# Reshaping a nanobody against a VRR-NUC protein

The target is a bacterial VRR-NUC domain-containing protein. Its binding site combines a largely hydrophobic patch of strands, nearby loops and a helix bearing both nonpolar and charged side chains.

Target sequence: MAKLHSDLVQKSIKYLNSLPKSNFFPYSPGPYGRRAVSDIVGCYRSRFVAVEIKIGKDTLSSLQKRFIRKAQEADGFGRACWSIEEVRQFVKDINTKLEPTTAFRLST

Starting nanobody: QVQLVESGGGLVQPRGSLRLSCAASGFTSSIFFMSWYRQAPGKEREMVSTIIYVIDFTNYSDSVKGRFTISRDNAKNTVYLHMNSLKPEDTAVYYCNALSGYNEPWGQGTQVTVSS

Predicted structure:
């Protein structure tokens, strides 16, 4: 599971950093950093974006849910993703939200 | 033990300026980010500005972009909100909030009143 997780993180970062106006980092500081902060953090189109990478049946912890909520309250985006396809879909959803004709309320 | 203390609020004329401070103490884990929120009477609390320490990223609500600037002084473990071109609609209690490890503390708030 740890190898599958790190492989998906690396693949996701490569994809996210291929996007225009993006800058993403893996984040794993100290004993509590990983549990309280998403696996990948960065900016995209002038917004903070957080991605939590999950494998198999793993789900968001309460601390991970809180971090995603905080990202959303900061007028950013956050989502748990179990595959590269879900990461791509997340970016598509961000793009849709930021379009002038559909940009309104997403962060709930 | 973990504390955030706001200061710098007060009464100011329209188009005036203020600097709010948020001093952080008692943290045993790195601060991931700090935010300013505000709440006017009868309104919901709203985000004003956020700084994310680890990636040195800042964000602002649309209502304050171009007028407010968030900054930090790491030596003092303090975050500032520089408010310029103040308007009556900026009148509110301003709160500092942080996320650090398991802690999500709030300050007690500082009143900003913009009137002629």
């Amino acid at each position: 599971m740890a190898k599958l997780h790190s492989d998906l993180v690396q693949k996701s970062i490569k994809y996210l950093n291929s996007l225009p106006k993006s800058n993403f980092f893996p984040y794993s500081p100290g004993p509590y950093g990983r549990r309280a902060v998403s696996d990948i953090v960065g900016c995209y189109r002038s917004r903070f974006v957080a991605v939590e990478i999950k494998i198999g049946k793993d789900t968001l912890s309460s601390l991970q849910k809180r971090f995603i909520r905080k990202a959303q309250e900061a007028d950013g985006f956050g989502r748990a993703c179990w595959s590269i396809e879900e990461v791509r879909q997340f970016v598509k959803d961000i793009n849709t939200k930021l379009e002038p004709t559909t940009a309104f309320r997403l962060s709930t | 033990q973990v504390q955030l203390v706001e200061s710098g609020g007060g009464l100011v004329q329209p188009r005036g300026s203020l600097r709010l401070s948020c001093a952080a103490s008692g943290f045993t884990s790195s601060i991931f980010f700090m935010s300013w929120y505000r709440q006017a009477p009868g309104k919901e609390r709203e985000m004003v500005s956020t700084i994310i320490y680890v990636i040195d990223f800042t964000n602002y609500s649309d209502s304050v972009k171009g007028r407010f600037t968030i900054s930090r002084d790491n030596a003092k473990n303090t975050v500032y909100l520089h408010m310029n071109s103040l308007k009556p609609e900026d009148t509110a209690v301003y709160y500092c909030n942080a996320l650090s490890g398991y802690n999500e503390p709030w300050g007690q708030g500082t009143q900003v009143t913009v009137s002629s």

All structures and binding changes here come from computation rather than measurement. Residues are numbered sequentially along each chain, not by an antibody scheme, and belong to the nanobody unless labelled as the target's.

Of the nanobody's binding loops, CDR1 initially sets Phe32 and Phe33 against the target's loops and helix, CDR2 covers the strands, and CDR3 meets the helix around target Lys70.

## Ser30Asp and Gly101Ala

Ser30Asp with Gly101Ala is predicted to improve binding. In CDR1, Ser30 has no stable partner, whereas Asp30 hydrogen-bonds to the backbone of target Gly33. Ala101 in CDR3 only grazes the target, as glycine does, but may stiffen the loop. Either could offset Tyr102's lost contacts with target Leu63 and Arg66. Both substitutions carry forward.

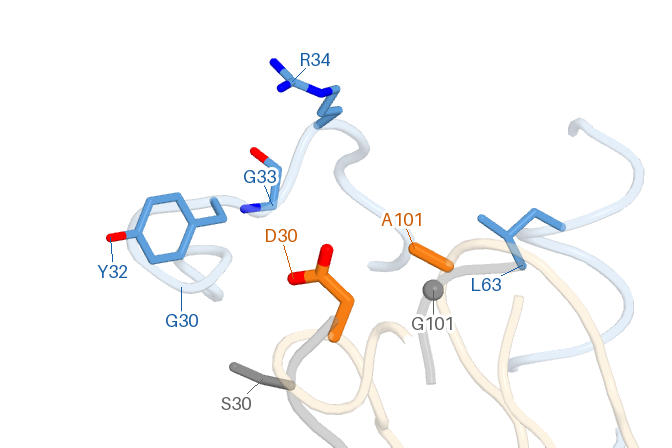
Ser30Asp and Gly101Ala near target Tyr32, Gly33 and Leu63, with old side chains gray, new ones orange and target residues blue. Throughout, dashed lines are the polar contacts of just the one model drawn; the text follows the consensus of the predictions, so the two can differ.

## Asp30Asn, Phe57His and Asn97Ile

Here is the prediction for Asp30Asn, Phe57His and Asn97Ile: binding is sharply down. No reliable pose emerges, so only the old contacts offer clues. Phe57 lies against target Cys43 and Phe48, where histidine may be too polar, and isoleucine cannot reproduce Asn97's hydrogen bond to target Lys70.

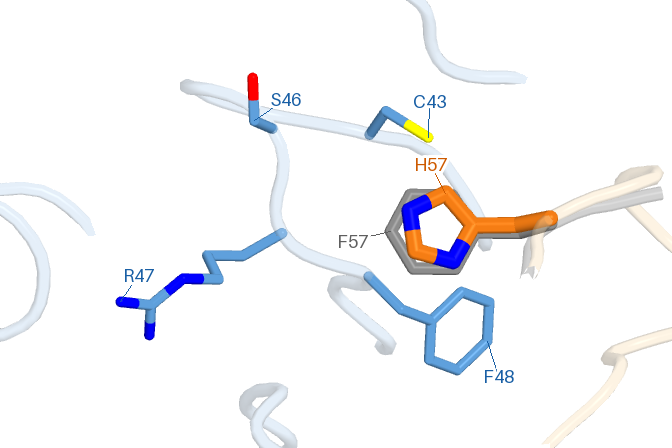
Phe57His overlaid on the earlier pose, beside target Cys43, Ser46, Arg47 and Phe48.

## Phe32Ile, Phe33Lys and Ala101Ser

Built from the best design so far, the Phe32Ile, Phe33Lys and Ala101Ser variant is modelled as a much weaker binder. It cannot be placed with confidence. Both original rings touch target Phe67, and Phe33 also meets target Lys70. Lysine would bring positive charge to this greasy, already positive spot, a plausible penalty.

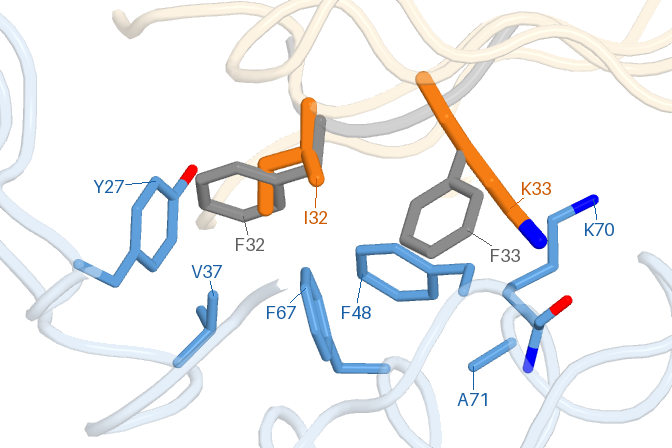
Phe32Ile and Phe33Lys overlaid on the earlier pose, near target Tyr27, Phe67 and Lys70.

## Asp30Thr, Phe32Leu and Phe33Leu

As a result of Asp30Thr, Phe32Leu and Phe33Leu, predicted affinity decreases. Thr30 loses the bond to target Gly33. Leu32 keeps target Val37 but misses target Tyr27 and Phe67, while Leu33 no longer reaches target Ala71. Hydrophobicity alone may not replace a broad aromatic face.

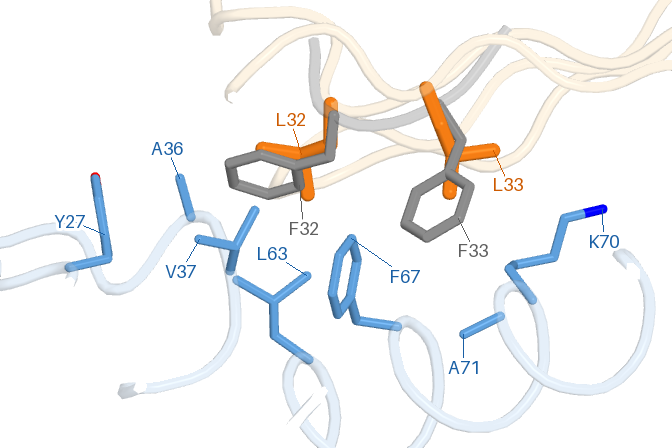
Phe32Leu and Phe33Leu among target Tyr27, Val37, Phe67 and Ala71.

## Ser35Pro and Ile52Leu

It would seem that Ser35Pro with Ile52Leu leaves computed affinity far lower. Leu52 preserves the contact with target Phe48, but Pro35 gives up serine's hydrogen bond to target Lys70. Proline also lacks a backbone NH and fits strands poorly, so it may disturb the nanobody's fold.

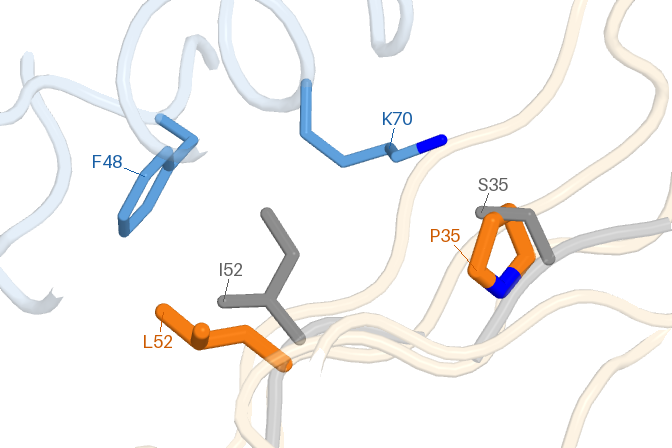
Ser35Pro and Ile52Leu with target Lys70 and Phe48.

## Asn59Leu and Ala101Gly

With Asn59Leu and Ala101Gly, modelled binding appears greatly diminished. In CDR2, Leu59 rests against target Ala74 but cannot hydrogen-bond to its backbone as asparagine does. Restoring Gly101 may loosen CDR3, even though Tyr102 regains target Leu63. The two effects cannot be separated.

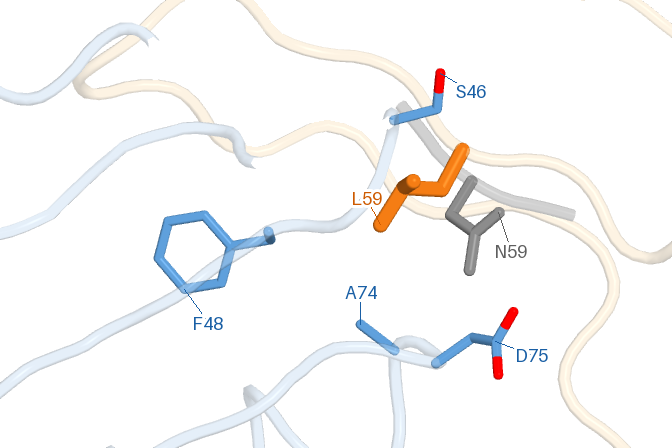
Asn59Leu beside target Ala74 and Asp75.

## Ile52Val and Tyr53Ile

Ile52Val with Tyr53Ile is predicted to improve binding. The contacts do not explain why: Val52 meets target Phe48 just as isoleucine does, and neither residue at 53 holds a steady contact. Both CDR2 substitutions join the best design so far.

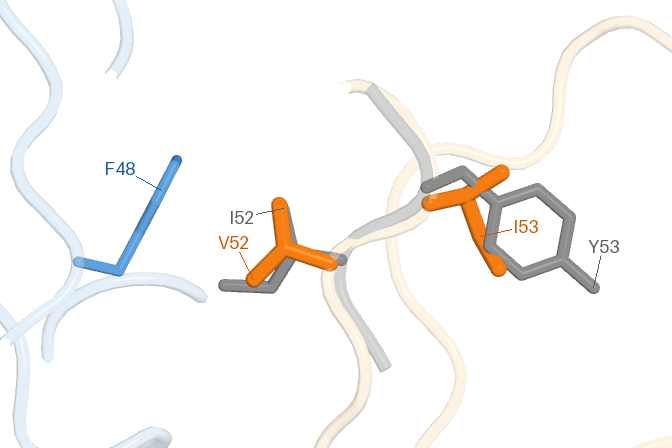
Ile52Val and Tyr53Ile with target Phe48.

## Thr28Ile and Ile55Phe

For Thr28Ile with Ile55Phe, the computed call is that binding is steeply down. Position 28 has no lasting contact either way. Phe55 stays against target Phe25 and Phe48, trading target Gly42 for Val41. Meanwhile, Asn59 loses its bond to target Ala74 and Glu104 its salt bridge to target Arg69, perhaps because the larger ring shifts the fit.

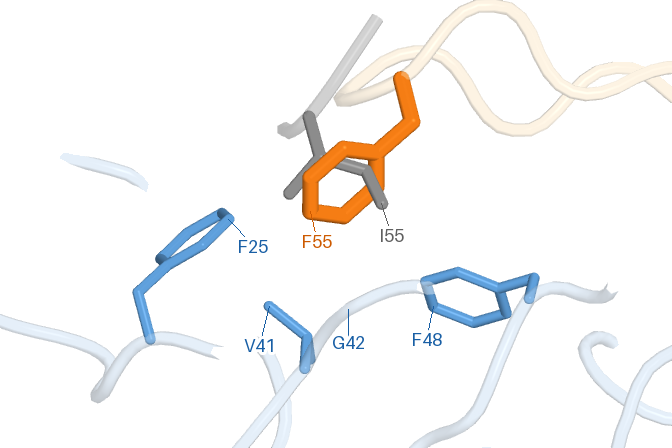
Ile55Phe among target Phe25, Val41, Gly42 and Phe48.

## Ile55Phe and Ala101Ser

The Ile55Phe and Ala101Ser variant is expected to be a weaker binder than the best design so far. Phe55 adds target Val41 to isoleucine's contacts, and Ser101 merely skims the surface. However, Val54 leaves target Tyr27, and Asn59's hydrogen bond moves from target Ala74 to Glu73. The ring may be gaining contact at its neighbours' expense.

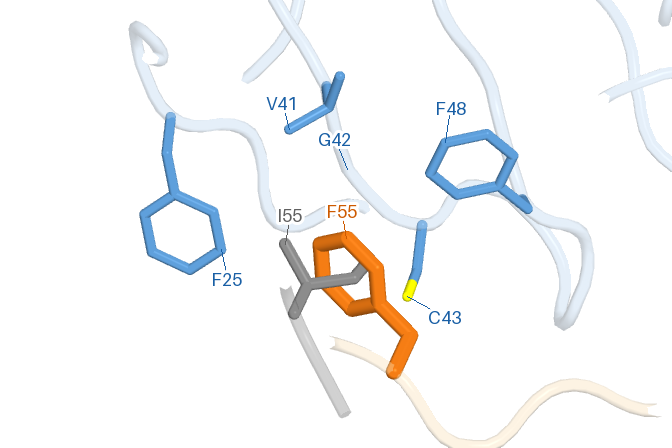
Ile55Phe with target Phe25, Val41, Cys43 and Phe48.

## Asp30Asn, Ile55Leu and Leu99Gln

Following Asp30Asn, Ile55Leu and Leu99Gln, predicted affinity falls a long way. The nanobody adopts a different pose: Asn30 loses target Arg34, Leu55 moves toward target Phe67, and Gln99 lands on target Phe25. Leu99 had nestled against target Arg66, Phe67 and Lys70, so making it polar may remove an anchor.

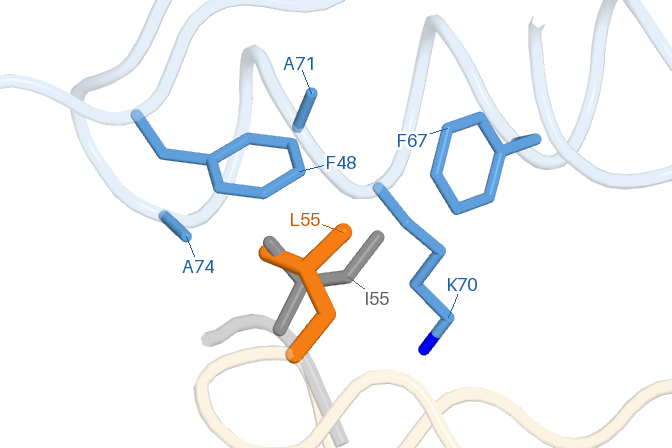
Ile55Leu near target Phe48, Phe67 and Ala71, with the old binder overlaid on the new pose.

## Val52Ile, Ala101Pro and Asn103Asp

Val52Ile, Ala101Pro and Asn103Asp seem to leave modelled affinity lower. Ile52 still meets target Phe48, while Pro101 and Asp103 only brush target Leu63 and Arg66, respectively. These small contact changes offer no clear cause.

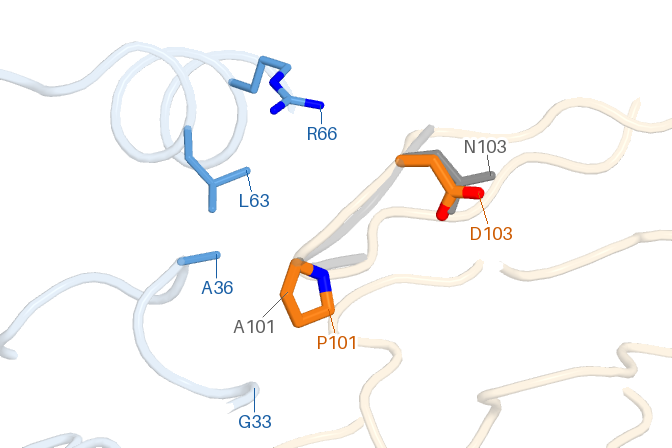
Ala101Pro and Asn103Asp near target Leu63 and Arg66.

## Phe32Arg and Val52Asp

In the presence of Phe32Arg and Val52Asp, predicted binding appears severely diminished. No trustworthy pose is found. Phe32 had touched target Tyr27, Val37, Leu63 and Phe67, and Val52 target Phe48. Burying charges against such nonpolar surfaces is probably costly, since they must shed water without gaining a partner.

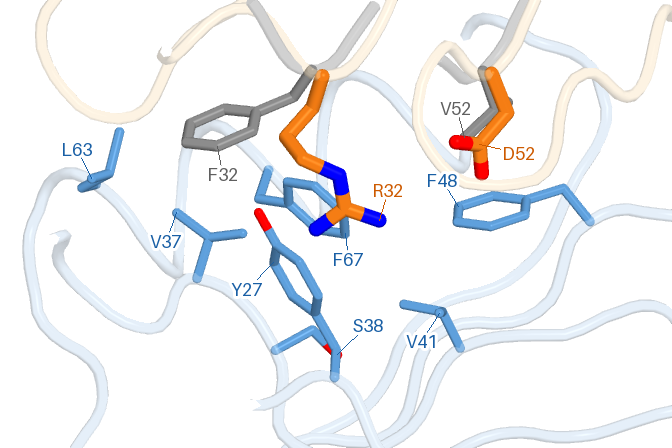
Phe32Arg and Val52Asp overlaid on the earlier pose, near target Tyr27, Val37, Phe48 and Phe67.

## Phe57Ser and Asn59Thr

Phe57Ser with Asn59Thr is predicted to impair binding greatly. Little Ser57 abandons the ring's contacts with target Cys43, Ser46, Arg47 and Phe48. Thr59 touches target Ala74 and Asp75 but lacks the bond to the backbone. Both losses could matter.

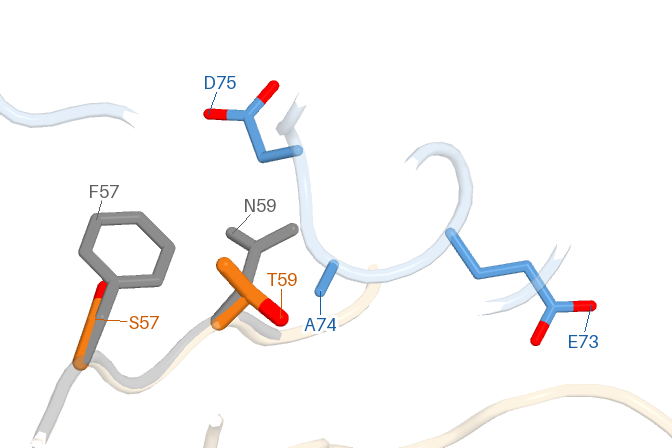
Phe57Ser and Asn59Thr near target Glu73, Ala74 and Asp75, with the old binder overlaid on the new pose.

## Val54Gly, Ile55Phe and Asn59Trp

Here is the prediction for Val54Gly, Ile55Phe and Asn59Trp: binding is up. Trp59 keeps the hydrogen bond to target Ala74's backbone while lying against that residue and target Asp75. Phe55 adds target Val41. Gly54 gives up valine's packing against target Tyr27, but Ile53 gains a backbone hydrogen bond there.

Since Phe55 also appears in two poorer variants, its value may depend on context, with glycine perhaps letting the loop accommodate it. All three substitutions carry forward.

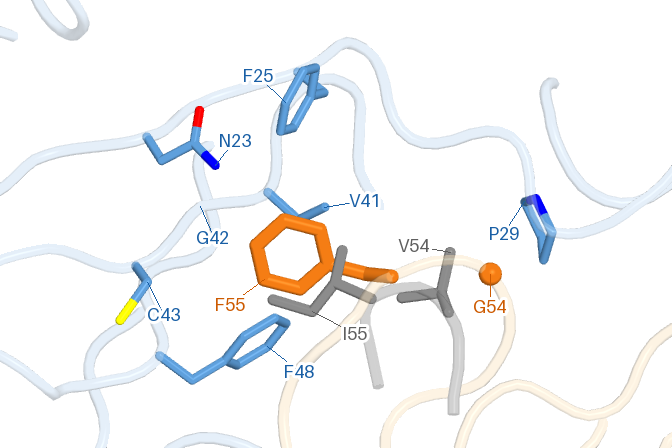
Val54Gly and Ile55Phe among target Phe25, Pro29, Val41 and Phe48.

## Asp30Gln and Glu104Asp

Made from the best design so far, the Asp30Gln and Glu104Asp variant is computed to be a far weaker binder. Position 30 makes only glancing contact before and after. In CDR3, the shorter Asp104 pairs with target Arg66 instead of Lys70, and framework Tyr37 loses its hydrogen bonds to target Lys70 and Glu73. Reach may matter here as well as charge.

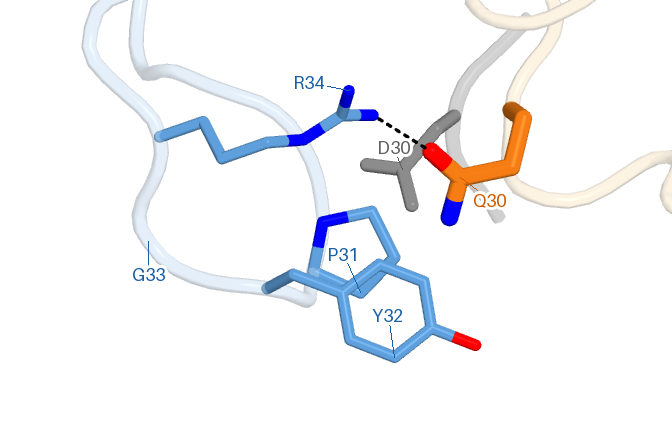
Asp30Gln beside target Tyr32, Gly33 and Arg34.

## Phe55Ile and Trp59Asn

As a result of Phe55Ile and Trp59Asn, expected affinity decreases. Ile55 trades target Gly42 for Tyr27. Asn59 keeps the hydrogen bond but loses tryptophan's packing, and Glu104's salt bridge to target Lys70 disappears. Because Gly54 remains, the aromatic pair seems to contribute in this setting, though each ring's share is unknown.

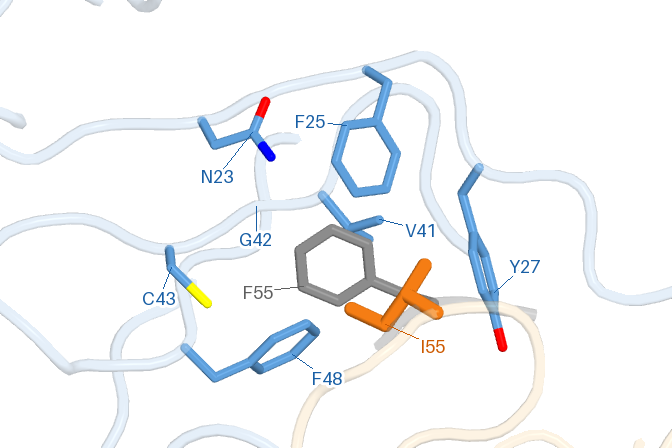
Phe55Ile among target Phe25, Tyr27, Val41 and Phe48.

## The resulting design

The best design overall carries Ser30Asp, Ile52Val, Tyr53Ile, Val54Gly, Ile55Phe, Asn59Trp and Gly101Ala. It is predicted to bind far better than the start, with a confidently modelled interface.

Final sequence: QVQLVESGGGLVQPRGSLRLSCAASGFTSDIFFMSWYRQAPGKEREMVSTIVIGFDFTWYSDSVKGRFTISRDNAKNTVYLHMNSLKPEDTAVYYCNALSAYNEPWGQGTQVTVSS

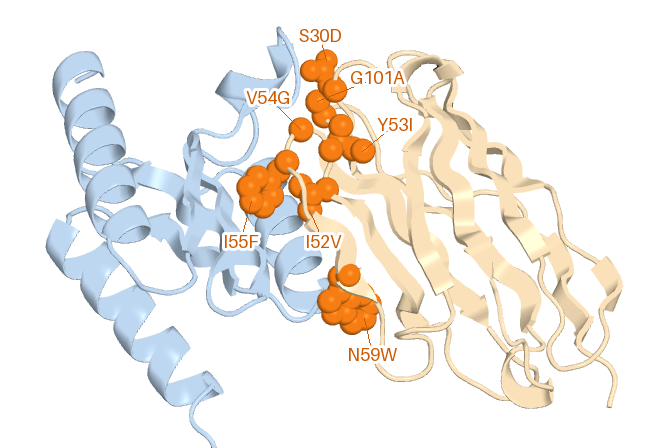
The final complex, with the target pale blue, the binder pale orange and side chains that differ from the start as orange spheres.

## What this target wants

The predictions favor a broad hydrophobic face, although grouped substitutions make each position's role an inference. Phe32, Phe33 and Leu99 gather around target Phe67, while compact Val52 and aromatic Phe55 and Phe57 surround target Phe48. Phe55 is favored only in the company of Gly54 and Trp59.

They also favor well-placed polar groups. Position 59 suits a donor to the backbone of target Ala74, with tryptophan adding packing. Tyr37, Asn97 and Glu104 hold target Lys70 through hydrogen bonds and a salt bridge.

The changes to avoid are those seen in variants with poorer predicted binding: charges at 32, 33 or 52, aliphatic replacements for the CDR1 rings, polar residues at 57 or 99, proline at 35, leucine or threonine at 59, and a shorter acid at 104.